# Side-chain swaps in a minibinder against a Bacillus regulatory protein

The target is a regulatory protein from Bacillus, possibly a single domain of it: MSFSHFEKQKAKLFSGVSTVTSNQNEATEKGKIPSMWSLYRERFPHKERQDMKRDTIALYSDYESEEYGAYTFSIGTFADQHEKAANVISLPASEYAVFVSRRGRIEEVVFETWQEIWTWAEKNLRTYTGDYEVYGEQAVNPENAQVAIYIAVDRKK

The starting minibinder: MSELEKKVAEAYKAFLEAMSPEQKKEFVETVKEVAEEGEENPLIFFIDVIGETMVRLAKSDDPSDYALFDMLIPLNFLAIALYFKLRKEAQ

Folding the sequences together gives this model.
Amino acid sequence: MSFSHFEKQKAKLFSGVSTVTSNQNEATEKGKIPSMWSLYRERFPHKERQDMKRDTIALYSDYESEEYGAYTFSIGTFADQHEKAANVISLPASEYAVFVSRRGRIEEVVFETWQEIWTWAEKNLRTYTGDYEVYGEQAVNPENAQVAIYIAVDRKK
Amino acid sequence: MSELEKKVAEAYKAFLEAMSPEQKKEFVETVKEVAEEGEENPLIFFIDVIGETMVRLAKSDDPSDYALFDMLIPLNFLAIALYFKLRKEAQ
Repeated sequence: MSFSHFEKQKAKLFSGVSTVTSNQNEATEKGKIPSMWSLYRERFPHKERQDMKRDTIALYSDYESEEYGAYTFSIGTFADQHEKAANVISLPASEYAVFVSRRGRIEEVVFETWQEIWTWAEKNLRTYTGDYEVYGEQAVNPENAQVAIYIAVDRKK
Repeated sequence: MSELEKKVAEAYKAFLEAMSPEQKKEFVETVKEVAEEGEENPLIFFIDVIGETMVRLAKSDDPSDYALFDMLIPLNFLAIALYFKLRKEAQ
């Protein structure tokens, strides 16, 4: 089980490039997520790891209907305060269920971790206010990567 | 016209005006290729065109393509914001 712990986080801003898609669309040849990664890597090859010292974030937001509908998919970084407001996504203060993938081939381990999340016994706690994948130091080698996935939840009743 | 619709239109006009004749030819081909996908929602179609154009420009070594790519970043954000605004109003 990839579940690690719960973690409270303050509100934060995200900056990056975005598209609109769905899990149904991503299961077909019309999937947009691979091309979004290609776009990001072509324009930001290694700078985010050296110059900014920030992890790369893949953000899922604006959920239409939980995991069954459309959402915004974005790749970027959590933004410093006072960055340009026109290009930011606002994440509210939230608690997160943190899932840490097994080490392996990045695409495989991220997908397997999402499969665990979708079948997670406590998935009813999910708020769909913004979920994200963290590509940090442990994800530098795509053939031997470990990725953390943060799932927004509300444990208060 | 809403303020957000005006901002999208202005950003798109600026993008169209910034392209060289050769860049316009490439853009028209991208529009045609995305149109073959059959998307019926005009804003999703527009977002898809912007996205595919950004993918193609990102692979270029030409500084004029970098400037064009950078113009699409705010347009992409505005178009997505407009889509969700209109979707919310339709509920």

All structures and binding changes here come from a computer model's assessment of predicted interfaces, and none is measured.

## Mutant 1

Problem. The template, meaning the best design so far, is initially the starting binder. Its Glu37 in helix 2 makes a backbone hydrogen bond to target Lys30, while in helix 4 Tyr66 rests against target Arg43 and Ile73 grazes target Asn87. What do E37A, Y66D and I73L do together?

Solution. Predicted affinity decreases, and the template stays. The model cannot place this mutant reliably, so its contacts are unknown. Losing the ring against target Arg43 may matter, but the three swaps cannot be separated.

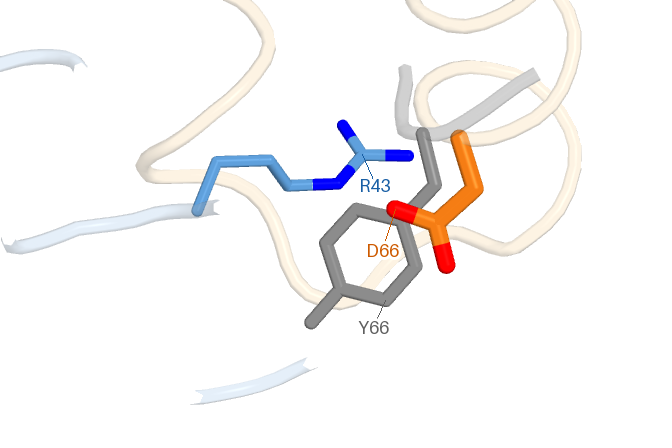
Y66D beside target Arg43, with the old side chain in gray, the new one in orange and the target in blue. In every panel, a dashed line is a polar contact in that particular model; the text follows the consensus of the predictions, so the two can differ.

## Mutant 2

Problem. Binder Lys59 in helix 3 brushes target Ser38 and Glu42. In helix 4, Phe69 lies against target Leu39 and Arg43, and Asn76 hydrogen-bonds to the backbone of target Ser18. How does the combination K59N, F69Q and N76Y fare?

Solution. It underperforms in silico and is dropped, with no dependable bound structure. Glutamine may cover target Leu39 less well than phenylalanine, and tyrosine may be too bulky to replace the asparagine, but neither idea is tested alone.

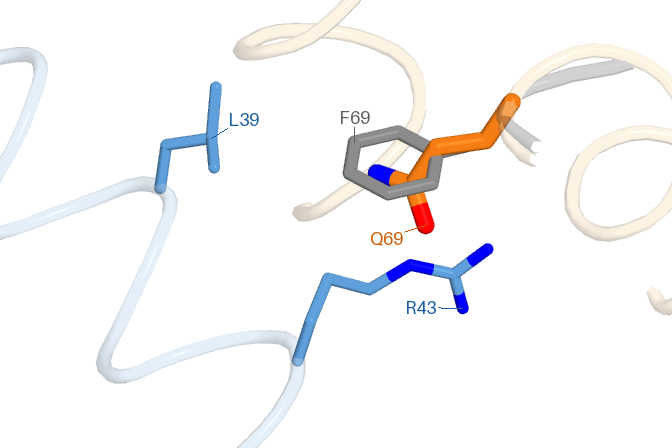
F69Q laid onto the template's pose, with target Leu39 and Arg43.

## Mutant 3

Problem. Binder Asp48 in helix 3 forms a salt bridge with Lys32 on a target helix. What follows when D48K reverses the charge?

Solution. The modelled interaction gets weaker, so Asp48 stays. The mutant's placement is uncertain, but the likely cause is electrostatic: two positive side chains would now meet where opposite charges attract in the template.

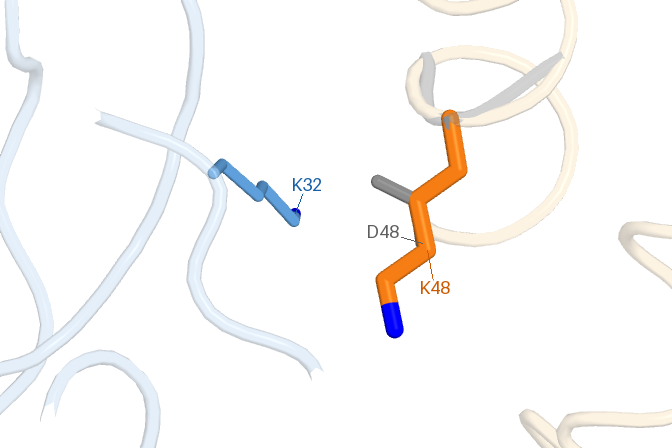
D48K superimposed on the template's pose, next to target Lys32.

## Mutant 4

Problem. Binder Lys59 only skims target Ser38 and Glu42, binder Tyr66 leans on target Arg43, and binder Ile73 just reaches target Asn87. What is the effect of K59M, Y66E and I73Y?

Solution. Predicted affinity increases greatly, and all three swaps enter the template. Binder Tyr73 hydrogen-bonds to the backbone of target Gly16 and packs against target Gly16, Val17 and Asn87. Binder Met59 settles on target Glu42, while binder Glu66 hardly meets target Arg43, which gains a salt bridge to binder Asp70. Binder Arg87 stops packing against target Glu64.

Tyrosine plausibly helps by spanning the gap to a target strand, offering both a broad ring and a hydroxyl, although the credit belongs to the set.

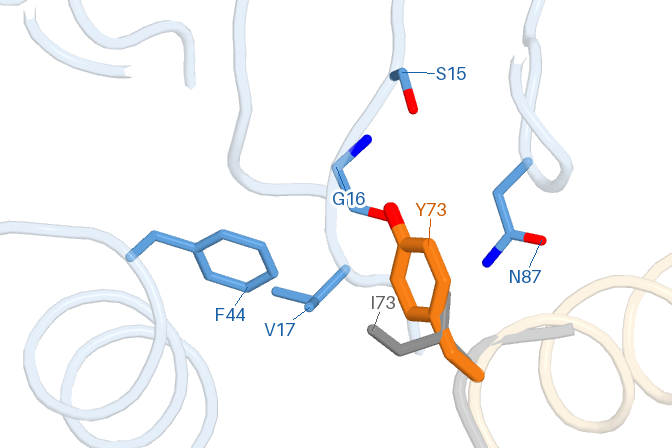
I73Y among target Ser15, Gly16, Val17, Phe44 and Asn87.

## Mutant 5

Problem. In helix 4 of the new template, Glu66 lightly contacts target Arg43, Asn76 grazes target Ser18, and Phe77 covers target loop residues Asn87 and Val88. What happens with E66Q, N76G and F77Y?

Solution. The trio is predicted to impair binding severely and is discarded. No trustworthy complex emerges to explain why. Glycine could loosen the helix, or the added hydroxyl could fit poorly against the loop, but no single swap can be blamed.

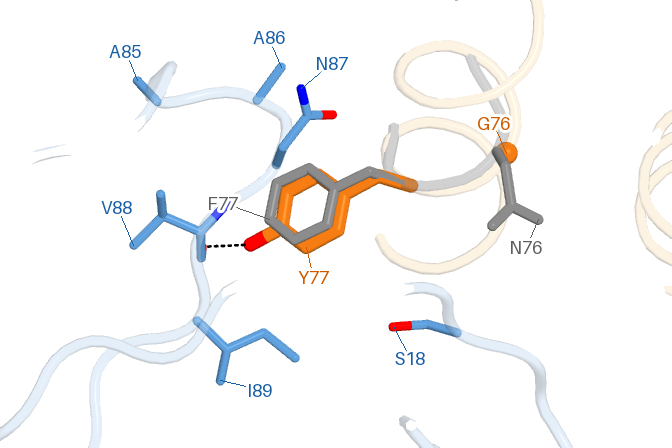
F77Y and N76G near target Ser18 and the stretch from Ala85 to Ile89.

## Mutant 6

Problem. Binder Ile80 in helix 4 sits across target strand residues Ser18, Thr19 and Val20. Does removing one carbon with I80V matter?

Solution. The modelled interaction gets much weaker, and the template keeps isoleucine. Valine contacts target Ser18, Val20 and Thr72 but no longer Thr19, and binder Ile44 loses its packing on target Val20. The shorter side chain probably fills this site less well, with effects that reach the neighbouring binder helix.

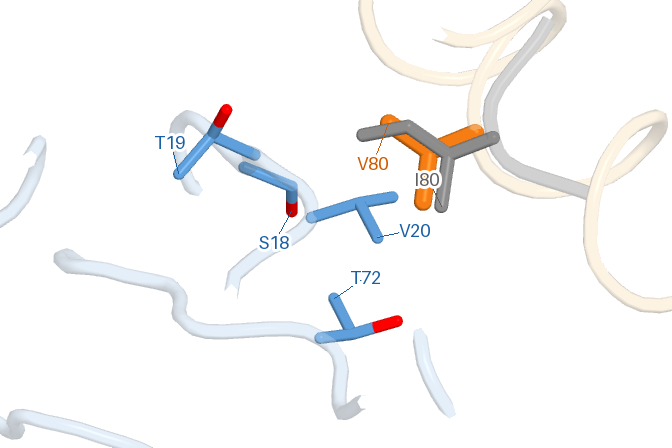
I80V with target Ser18, Thr19, Val20 and Thr72.

## Mutant 7

Problem. Binder Phe69 presses against Leu39 and Arg43 in a helical part of the target. How does the larger ring of F69W perform?

Solution. Predicted affinity decreases, so Phe69 remains. Tryptophan keeps target Arg43 and reaches target Val17 but gives up Leu39, while binder Phe77 picks up target Ile89. The new contacts apparently fail to repay the loss of a snug hydrophobic fit against the leucine.

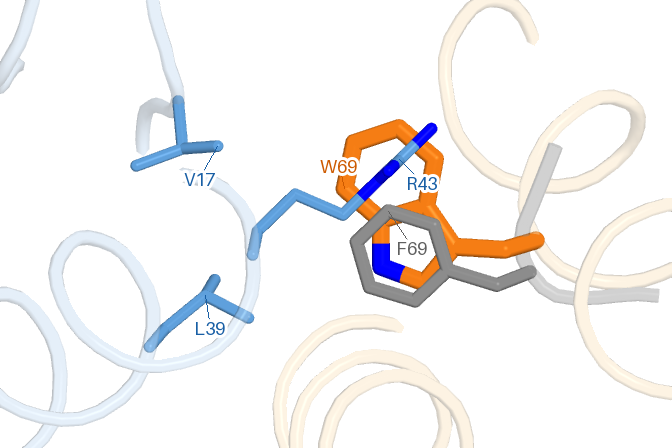
F69W alongside target Val17, Leu39 and Arg43.

## Mutant 8

Problem. Binder Asp48 still pairs with target Lys32. What results when D48G removes the side chain altogether?

Solution. This mutant underperforms badly in silico, has no reliable docked arrangement and is set aside. Glycine adds no repelling charge, so together with D48K this suggests that the salt bridge itself is valuable. Extra flexibility in helix 3 may add to the cost.

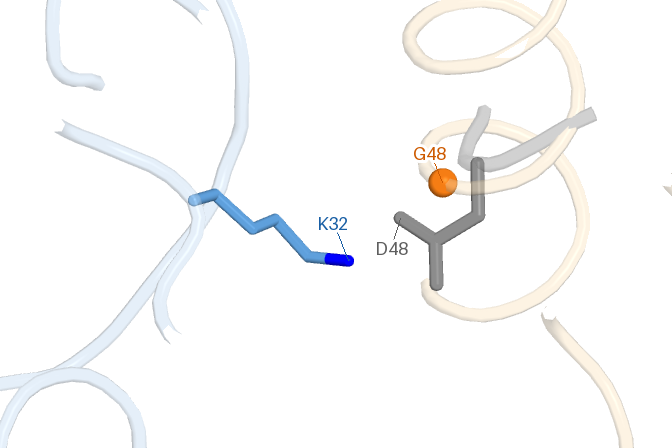
D48G opposite target Lys32.

## Mutant 9

Problem. Binder Ile80 meets the target strand from Ser18 to Val20 with a compact, branched side chain. What does the aromatic swap I80Y do?

Solution. Predicted affinity decreases sharply, leaving the template unchanged. The model finds no convincing way to seat the mutant. Since the smaller valine also fares poorly, the site seems to have a narrow size preference, which tyrosine probably exceeds.

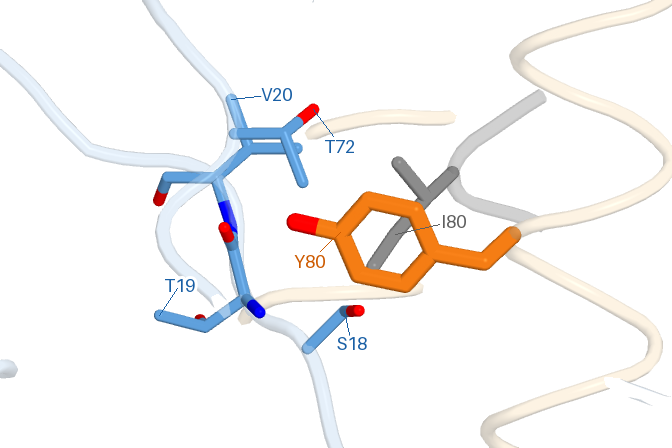
I80Y facing target Ser18, Thr19, Val20 and Thr72.

## Mutant 10

Problem. Binder Asp48 bridges to target Lys32, binder Tyr73 engages target Gly16, Val17 and Asn87, and binder Ile80 covers target Ser18 to Val20. How do D48I, Y73K and I80L fare together?

Solution. The modelled interaction gets far weaker, and none of the swaps is kept. The bound geometry is unresolved, but isoleucine cannot form a salt bridge and lysine lacks tyrosine's ring and hydroxyl. Those changes could explain the result, so leucine's own effect at position 80 is unknown.

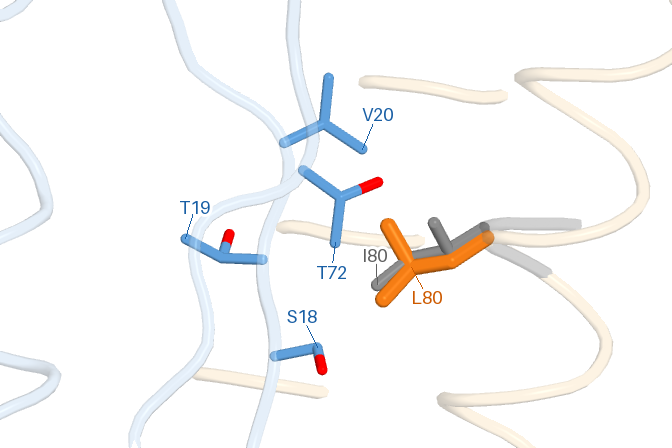
I80L mapped onto the template's pose, with target Ser18, Thr19, Val20 and Thr72.

## Mutant 11

Problem. Binder Phe77 rests on target Asn87 and Val88. What does F77Y, which adds only a hydroxyl, do by itself?

Solution. The swap is predicted to impair binding and is not adopted. Tyrosine retains the contact with target Asn87 but loses Val88. Its hydroxyl gains no modelled hydrogen bond to the target, so it may displace the ring without offering anything in return.

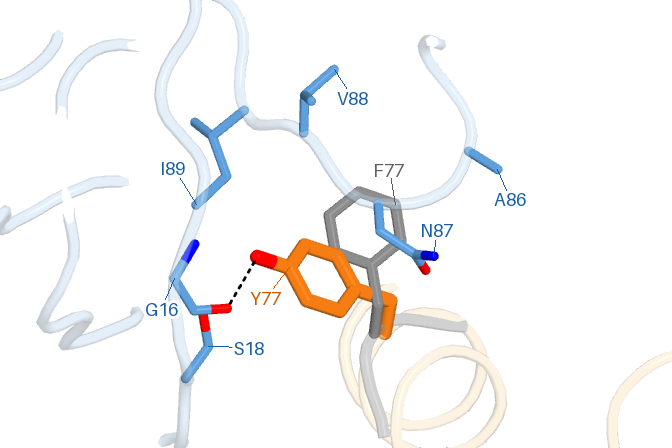
F77Y near target Gly16, Ser18 and Ala86 through Ile89.

## Mutant 12

Problem. Binder Ile80 presents pure hydrocarbon to target Ser18, Thr19 and Val20, two of which are polar. How does the amide of I80Q suit them?

Solution. Predicted affinity decreases steeply, and isoleucine stays. With no credible pose, the explanation is tentative: glutamine is flexible and costly to bury without hydrogen-bond partners. Even polar target residues can offer a surface best matched by nonpolar packing.

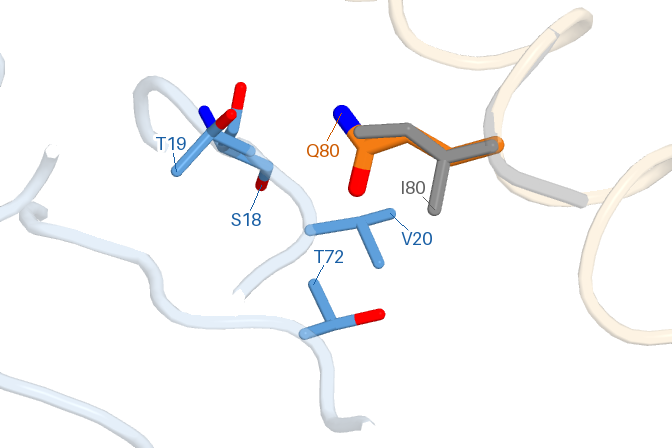
I80Q overlaid on the template's pose beside target Ser18, Thr19, Val20 and Thr72.

## Mutant 13

Problem. Binder Tyr83, about a turn further along helix 4, lies against target Val20. What comes of Y83D?

Solution. The mutant underperforms by a wide margin in silico and is rejected. Its position on the target is unclear. Aspartate is short and charged, so it probably leaves the hydrophobic valine without the cover that an aromatic ring provides.

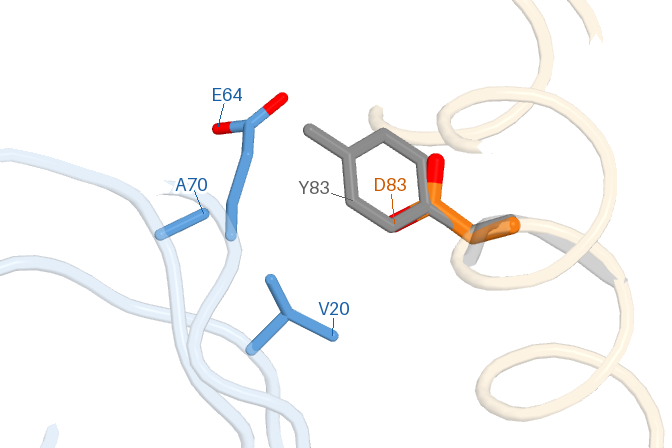
Y83D placed on the template's pose, with target Val20, Glu64 and Ala70.

## Mutant 14

Problem. The ring of binder Phe77 contacts target Asn87 and Val88. What happens when F77G takes it away?

Solution. Predicted affinity increases, and Gly77 joins the template. Glycine scarcely reaches target Asn87, but binder Tyr73 gains target Ala86, and binder Arg87 packs against target Glu64 and hydrogen-bonds to the backbone of target Asp62. Meanwhile, binder Ile44 and Ile80 lose their packing on target Val20, and binder Asp70 loses its salt bridge to target Arg43.

These mixed changes do not clearly explain the gain. Removing bulk may let helix 4 settle more comfortably against the target's loops.

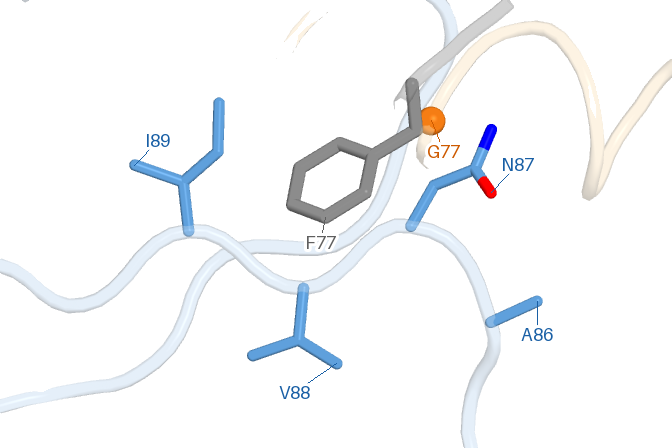
F77G beside target Ala86, Asn87, Val88 and Ile89.

## Mutant 15

Problem. Binder Phe84, toward the end of helix 4, leans on Asp62 in a target loop. What is the effect of F84Q?

Solution. The modelled interaction gets stronger, so Gln84 is carried forward. It preserves the packing on target Asp62 and adds a hydrogen bond to target Thr72. Binder Ile44 regains target Val20, and binder Arg87 forms a salt bridge with target Asp62. An amide likely suits this polar patch better than a phenyl ring does.

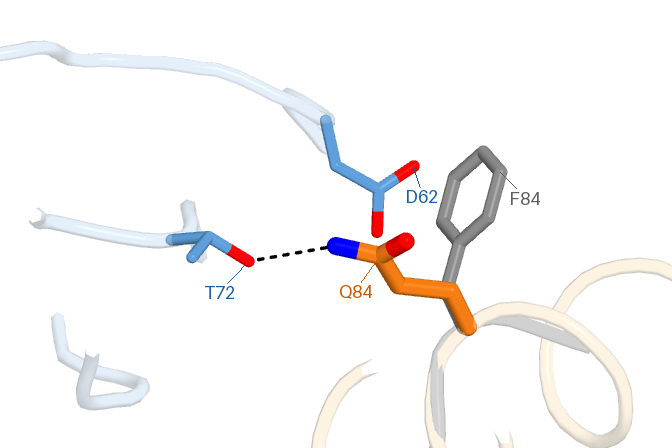
F84Q with target Asp62 and Thr72.

## Mutant 16

Problem. Binder Gly77 makes only glancing contact with target Asn87. How does G77T, which supplies a small polar side chain, compare?

Solution. Threonine underperforms glycine in silico, and the template stands. It packs against target Asn87 and hydrogen-bonds to it, but binder Tyr73 loses both its bond to the target Gly16 backbone and its contact with target Ala86. As with phenylalanine and tyrosine, a side chain here may keep binder Tyr73 from its best fit.

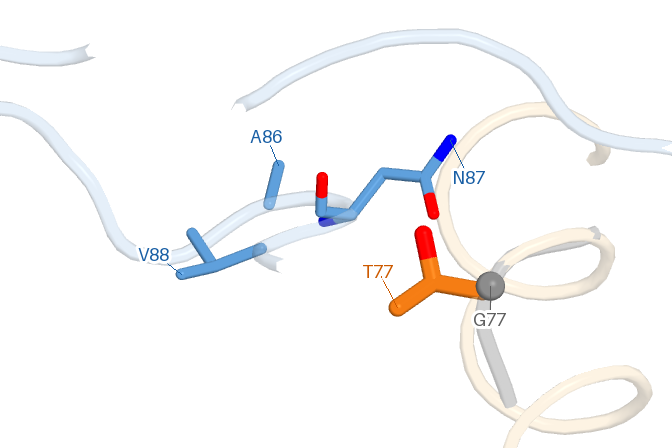
G77T next to target Ala86, Asn87 and Val88.

## The best design and what the target wants

Mutant 15 is the best overall. It carries K59M, Y66E, I73Y, F77G and F84Q, far outperforms the start in silico, and has a confidently predicted interface.

Its sequence: MSELEKKVAEAYKAFLEAMSPEQKKEFVETVKEVAEEGEENPLIFFIDVIGETMVRLAMSDDPSDEALFDMLYPLNGLAIALYQKLRKEAQ

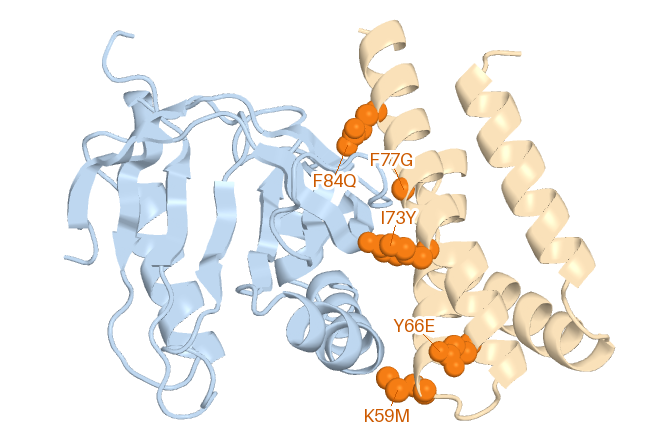
The final complex, with the target in pale blue, the binder in pale orange and side chains that differ from the start as orange spheres.

On binder helix 3, the predictions favor an acidic Asp48 opposite target Lys32. Hydrophobic side chains complete that face: Ile44 on target Val20, Met54 and Val55 on target Leu39, and Met59 on target Glu42.

On helix 4, they favor Phe69 against target Leu39, Arg43 and Phe44, the branched Ile80 against the target strands, and aromatic Tyr83 over target Val20. Binder Tyr73 and Asn76 bond to the target backbone at Gly16 and Ser18, though neither is tested alone, and glycine does best at position 77. Polar partners suit the edges: in the final model, binder Asp70 pairs with target Arg43, binder Gln84 with target Thr72, and binder Arg87 and Lys88 with target Asp62.

The predictions argue against removing or reversing the charge at binder position 48, enlarging 69 to tryptophan, adding bulk at 77, making 80 smaller, aromatic or polar, and placing aspartate at 83. They favor a new contact only when the rest of the interface still fits around it.